# Designing a minibinder for phosphoesterase HXTX

The binder covers a surface of *Paenibacillus* phosphoesterase HXTX where aromatic and aliphatic side chains lie between a lysine-bearing helix and the charged residues of nearby strands and loops. Every structure and outcome described here is computed rather than measured.

Target sequence: MEFFFGIVPEGDIYEKVMNVREKYKYLDGSDPHITVKASCGLTEDMNWFPACRKVISGFRDLQITVGGPRYFGDKDVLYLDVQSDELIELHKQLVSVFKPNEESIKKCFELELYKPHITVARKSRLSEATIEEMRKDILLDFENNHTFSVSTVSLFYRANKTEKYRIKEDIKSM

Starting binder, with 68 residues and two helices: QLSFDDDDQDFREKLYEKGQRFAEQFLRDNFGSALSSSSSSDRAAAAAAARAADRALLRYLADYLSAN

Co-folded model of the target and the binder:
């Protein structure tokens, strides 16, 4: 069983990502989300959950700004840029629950390596030319930034790697 | 089936392993002779090499995330 904490984007943004994925037949990715805490330390016994719930419940609504499309690596991942100082602070406080060593932080791209984003598509499934056309299309929807308020952080889970992540628990902010 | 496994966790793990291989090669290229000595000055050099390898790993991962 694998877990992560994430935010479901506002429906308008969610639908824009799903629409471009459908147009280019990229239908096998995870549902659109913003990862807040990666799976490191999220063990199957869930002993960490009460502390994580307390951290999340202590935050006020987060202001999230979603910007235009960018790439990680050599066009390996097409993503929408996400900016939020409050999200960065929530991420740090969630990670601190686990008192991770430096290797765990690097392996899960946390703290200094944390880059909030919404994955649109990965090159492993489509040609580079096709992903570039996806980028051009979704850019039209994100020429201006989108800002929304978040009052819910979700715990996502899957039983194994062959299953899709599903929401196990929704946690409201203050 | 495994298409759902195009999530961030497996991607991060594979990228981290590539970063480790990069850092190991960096260490061999820049500090290979210092790692084979047992003197106290060579132990200080070996410790410095280990820290440099860690910074190389971190920079590899950070550079990957900043490429557009």
């Amino acid at each position: 069983m694998e877990f992560f904490f994430g935010i479901v984007p506002e429906g308008d943004i969610y639908e824009k990502v799903m629409n471009v994925r459908e147009k280019y037949k990229y239908l096998d990715g995870s549902d659109p989300h913003i990862t807040v805490k990666a799976s490191c330390g999220l063990t199957e016994d869930m002993n960490w959950f009460p502390a994580c719930r307390k951290v999340i419940s202590g935050f006020r609504d987060l202001q999230i700004t979603v910007g235009g499309p960018r790439y990680f690596g050599d066009k390996d991942v097409l993503y929408l840029d996400v900016q939020s100082d409050e999200l960065i602070e929530l991420h740090k406080q969630l990670v601190s629950v686990f008192k991770p060593n430096e290797e765990s932080i690097k392996k899960c791209f946390e703290l200094e390596l944390y880059k909030p984003h919404i994955t649109v598509a990965r090159k492993s499934r489509l040609s580079e030319a096709t992903i570039e056309e996806m980028r051009k299309d979704i850019l039209l929807d994100f020429e201006n930034n989108h800002t929304f308020s978040v009052s819910t952080v979700s715990l996502f889970y899957r039983a194994n790697k062959t299953e899709k992540y599903r929401i196990k628990e929704d946690i409201k902010s203050m | 089936q495994l298409s759902f496994d195009d999530d961030d966790q497996d991607f991060r793990e594979k990228l981290y392993e590539k970063g480790q291989r990069f850092a190991e090669q960096f260490l061999r290229d820049n500090f290979g002779s210092a790692l084979s000595s047992s003197s106290s000055s060579d132990r200080a050099a070996a410790a410095a090499a280990a820290r440099a390898a860690d910074r190389a790993l971190l920079r590899y991962l950070a550079d990957y995330l900043s490429a557009n």

Each trial makes its swaps in the template, the best design so far, and is compared with it.

## Helix 2 and the hydrophobic patch

Q: What does D6S+L58F+Y64W+A67G do to the starting binder?

A: The modelled interaction gets stronger, and this becomes the template. On helix 2, Phe58 keeps leucine's contact with target Leu113 and also reaches Lys106 and Glu112. Trp64 preserves tyrosine's hydrogen bonds to target Gly73 and Asp76 while extending its packing to Val77 and Phe109. In the loops, Ser6 gives up a salt bridge to target Arg122, and Gly67 only grazes the surface. The larger rings plausibly cover the patch better, though no swap is tested alone.

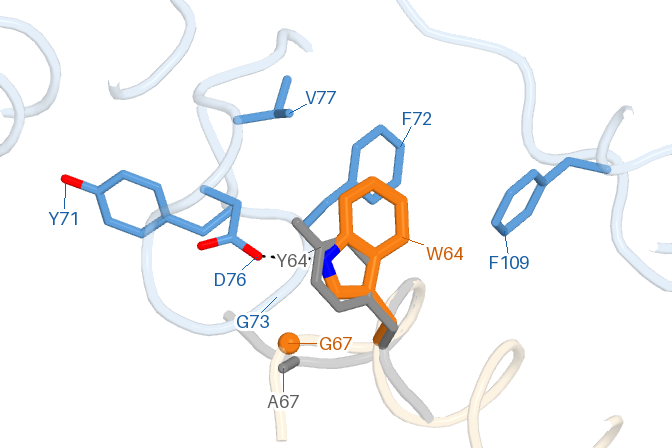
Y64W+A67G near target Tyr71, Asp76, Val77 and Phe109, with old side chains gray, new ones orange and target residues blue. Here and below, any dashes link polar atoms that lie close in one sampled model; only those that persist from model to model count as bonds in the text.

Q: How does Y16E+L65Y, one swap in each helix, compare?

A: It underperforms badly in silico and has no reliable placement. In the template, Tyr16 rests against target Lys106 and Lys107, and Leu65 sits among target Phe72, Phe109 and Leu113. Glutamate complements lysine's charge but lacks a ring to lie along its carbon chain, while tyrosine may crowd position 65. Either could be responsible.

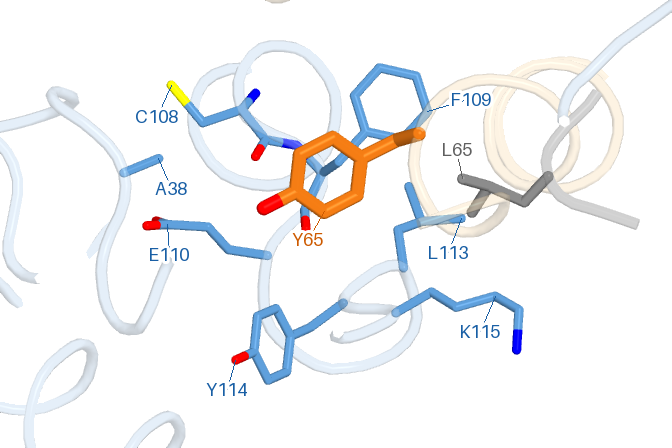
L65Y, laid onto the template's pose, near target Phe109, Leu113 and Lys115.

Q: What follows from F58V+L61I+L65W, all on helix 2?

A: A predicted loss, with an uncertain pose. The replaced residues all touch target Leu113, and binder Leu61 and Leu65 also meet target Phe109. Every replacement is hydrophobic, which suggests that shape matters too: valine is shorter, isoleucine branches nearer the backbone, and tryptophan is much bulkier.

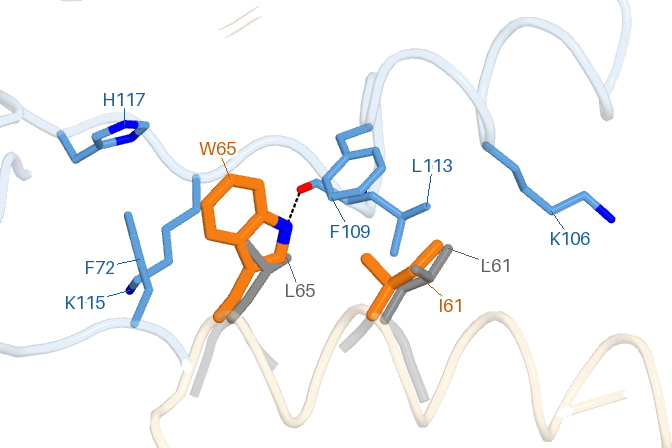
L61I+L65W beside target Phe72, Lys106, Phe109 and Leu113.

Q: How does the template respond to D10R+L57Y+A62L+W64F?

A: The modelled interaction gets much weaker, leaving no trustworthy contacts to inspect. Arg10 puts a positive charge where helix 1 had a salt bridge to target Lys161. Phe64 lacks the ring NH with which tryptophan can donate a hydrogen bond to target Asp76. The other swaps add bulk near target Lys106 and Leu113, so several causes are possible.

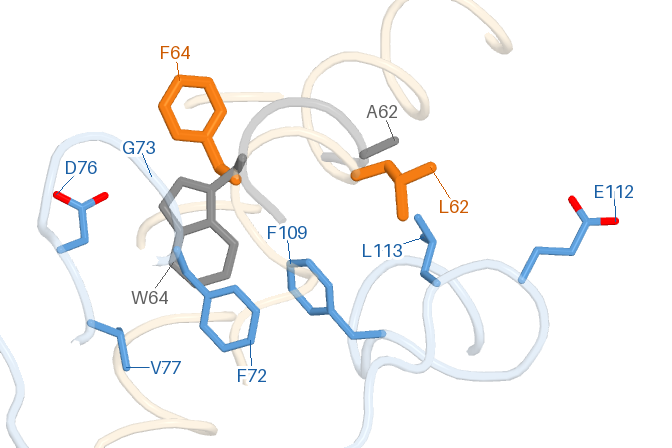
A62L+W64F, overlaid on the template's pose, with target Phe72, Asp76, Phe109 and Leu113.

## The N-terminal loop and the helix faces

Q: What is the effect of F4L+D5S+R12L+L65M?

A: It underperforms in silico. In the loop, Leu4 loses phenylalanine's packing against target Glu163 and Lys164, and Ser5 trades contacts with target Ser30 and Tyr165 for a brush with His33. On the helices, Leu12 lets go of target Cys108, and Met65 of target Leu113. The binder also shifts, and its Trp64 parts from target Phe109. Thinner packing across the interface probably explains the result.

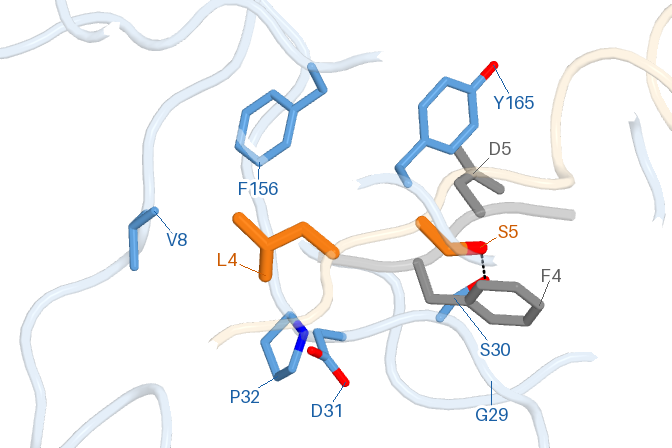
F4L+D5S near target Gly29, Ser30 and Tyr165.

Q: Where does D7S+L15I lead?

A: To a predicted gain, and both swaps are carried forward. Loop residue Asp7 had no stable partner, whereas Ser7 lies against target Tyr165 and hydrogen-bonds through its backbone to Arg122. Ile15 keeps leucine's contact with target Phe109. Binder Asp8 gains hydrogen bonds to target His117 and Thr119, although binder Asp10 now approaches the like charge of target Glu2. A better-seated loop may outweigh that repulsion.

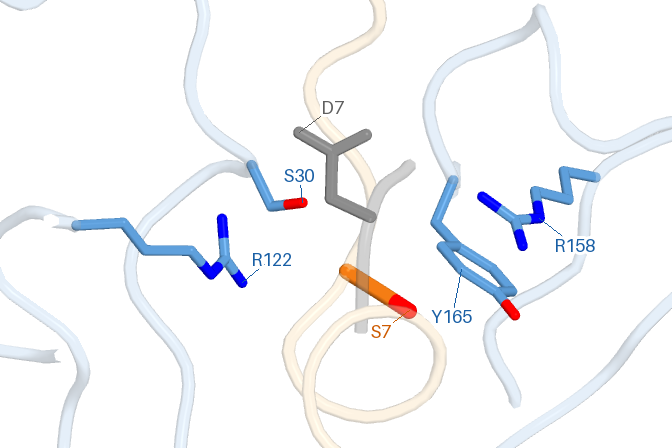
D7S among target Ser30, Arg122, Arg158 and Tyr165.

Q: What happens with D10Y+L65N+G67L?

A: The modelled interaction weakens. Tyr10 forfeits aspartate's salt bridges to target Arg158 and Lys161. Asn65 still touches target Phe109 and hydrogen-bonds to the Leu113 backbone, but loses leucine's packing with Phe72 and Leu113. Binder Asp5 also loses its salt bridge to target Arg122. At the tail, Leu67 reaches target Leu113 and Lys115, and Ser66 bonds to the backbone of target Tyr71, apparently too little to compensate.

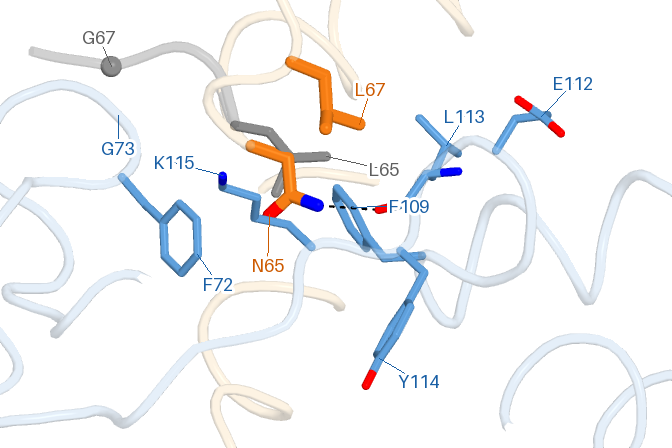
L65N+G67L beside target Phe72, Phe109, Leu113 and Lys115.

Q: How does D5L+L61P fare?

A: The predicted loss is large, and no dependable pose emerges. Leu5 cannot keep the loop's salt bridge to target Arg122. Pro61 replaces a leucine nestled against target Lys106, Phe109 and Leu113. Proline lacks the backbone NH that a helix needs, making it a natural suspect, though this pair does not separate the effects.

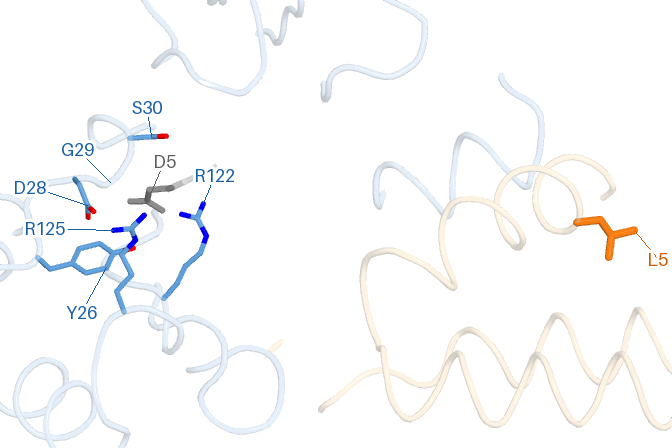
D5L, superimposed on the template's pose, near target Asp28, Gly29 and Arg122.

Q: And D8L+L61Y?

A: This underperforms severely in silico, with the binder's position unresolved. At the start of helix 1, leucine can replace neither Asp8's hydrogen bonds to target His117 and Thr119 nor its salt bridge to Arg122. Tyr61 may also be too large for the space that leucine fills.

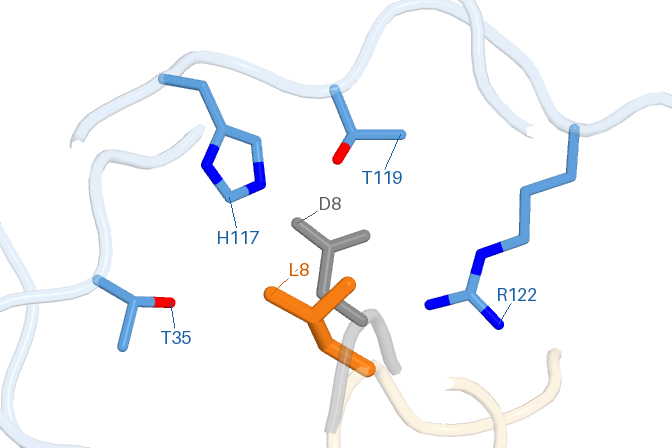
D8L with target Thr35, His117, Thr119 and Arg122.

## Along the target's lysines

Q: What comes of Y16E+L57F?

A: A much weaker modelled interaction, without a credible pose. Template Tyr16 lies along target Lys106 and Lys107, and Leu57 also meets that Lys106. Both trials containing Y16E fare poorly, suggesting that these lysines favor a packing surface over a negative charge at position 16. Phe57 could still contribute.

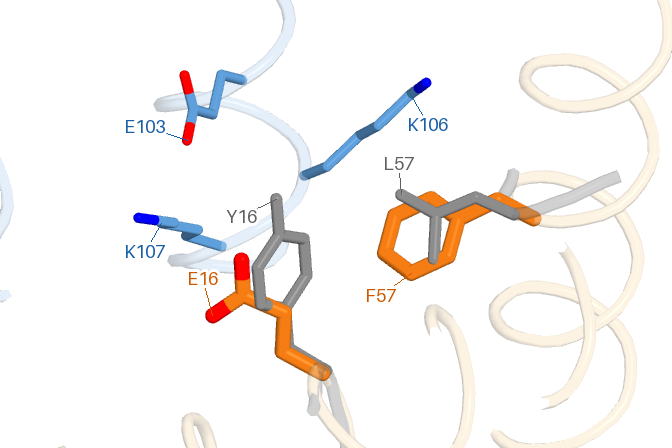
Y16E+L57F beside target Glu103, Lys106 and Lys107.

Q: How does D5I+R12M+Y16D+G67D compare with the template?

A: It brings a large predicted loss, and its contacts cannot be assigned. The swaps remove Tyr16's ring from the target lysines and Asp5's charge from target Arg122. They also replace Arg12, which leans on target Phe109, and add an acid near target Phe72. The result fits a need for the ring without proving it.

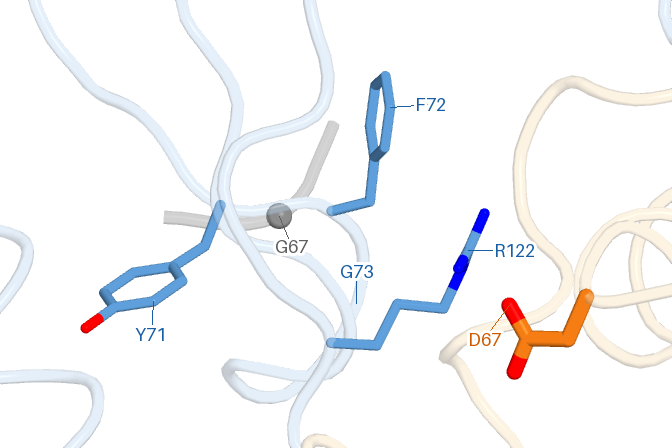
G67D, laid onto the template's pose, near target Tyr71, Phe72 and Gly73.

## The polar site around target Arg122

Q: What does F4P+D8N change?

A: The prediction is essentially level, and the template stays. Asn8 exchanges aspartate's salt bridge and hydrogen bonds for hydrogen bonds to target His33 and Arg122. Position 4 only skims the target, before and after. Binder Gln9 gains a bond to the backbone of target Lys107, while binder Ser7 leaves target Tyr165. A neutral polar residue thus seems tolerable at position 8.

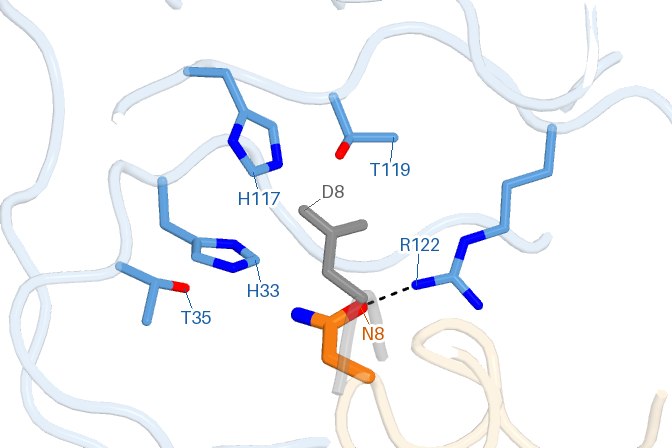
D8N among target His33, His117, Thr119 and Arg122.

Q: What results from D5L+F11V+D54S?

A: It outperforms in silico and becomes the template. On helix 2, Asp54 paired with target Lys106 but sat near the like-charged Glu102. Ser54 hydrogen-bonds to that lysine without the repulsion, and binder Asp10 no longer lies near target Glu2. This relief may offset the costs: Leu5 gives up the salt bridge to target Arg122, and Val11 keeps touching that arginine but loses target Asp76 and Val77. Since D5L is tolerated here, proline looks the likelier cause in D5L+L61P.

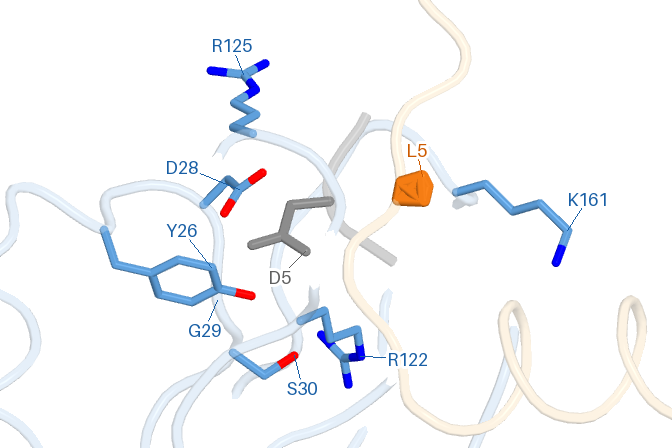
D5L near target Gly29, Arg122 and Lys161.

## Around target Leu113 and Lys161

Q: How does A45E+F58H, both on helix 2, turn out?

A: The modelled interaction strengthens, and both swaps are kept. Position 45 has no lasting target contact either way, and His58 retains target Leu113 while losing Glu112, so the local contacts do not explain the gain. Farther away, binder Phe4 and Leu5 settle against target Lys161 and Glu163 respectively, and the backbones of Leu5 and Lys161 form a hydrogen bond, which may help.

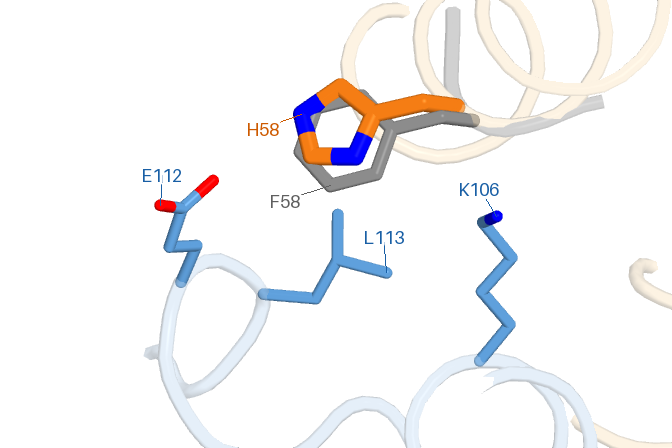
F58H beside target Lys106, Glu112 and Leu113.

Q: What about F4W+V11Q+I15S+L61F?

A: It underperforms by a wide margin in silico, with no convincing placement. Gln11 and Ser15 put polar groups where helix 1 packed against target Arg122 and Phe109. Trp4 adds bulk near target Lys161, as Phe61 does near target Phe109 and Leu113. Every trial replacing Leu61 brings a predicted loss, though always alongside other swaps.

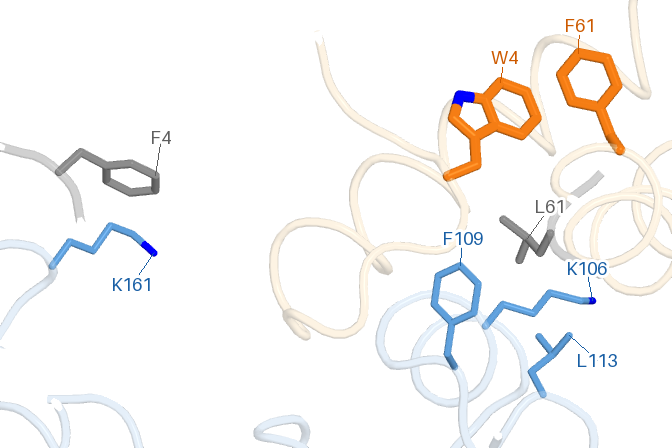
F4W+L61F, overlaid on the template's pose, with target Lys106, Phe109, Leu113 and Lys161.

## The whole interface

The best design is the template left by A45E+F58H, which far outperforms the start in silico. Relative to the start, it carries D5L+D6S+D7S+F11V+L15I+A45E+D54S+L58H+Y64W+A67G.

Final sequence: QLSFLSSDQDVREKIYEKGQRFAEQFLRDNFGSALSSSSSSDRAEAAAAARAASRALHRYLADWLSGN

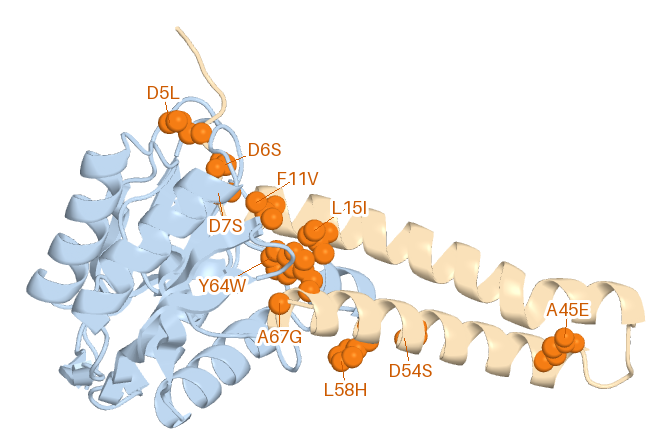
The final complex, with the target pale blue, the binder pale orange and side chains that differ from the start as orange spheres.

The predictions favor well-fitted hydrophobic cover for target Phe72, Phe109 and Leu113, supplied by binder Ile15, Leu61, Trp64 and Leu65, with the tryptophan also hydrogen-bonding to target Asp76. Along target Lys106 and Lys107, they favor packing from Tyr16 and Leu57 and a neutral hydrogen-bonding residue at 54. Binder position 8 suits aspartate or asparagine facing target Arg122, and position 10 an acid facing target Arg158 and Lys161.

Because the swaps came in groups, these preferences remain inferences. The predictions argue against acids at binder position 16, a hydrophobic residue at 8, losing the negative charge at 10, and exchanging the leucines at 61 and 65, particularly for bulky rings or, at 61, proline.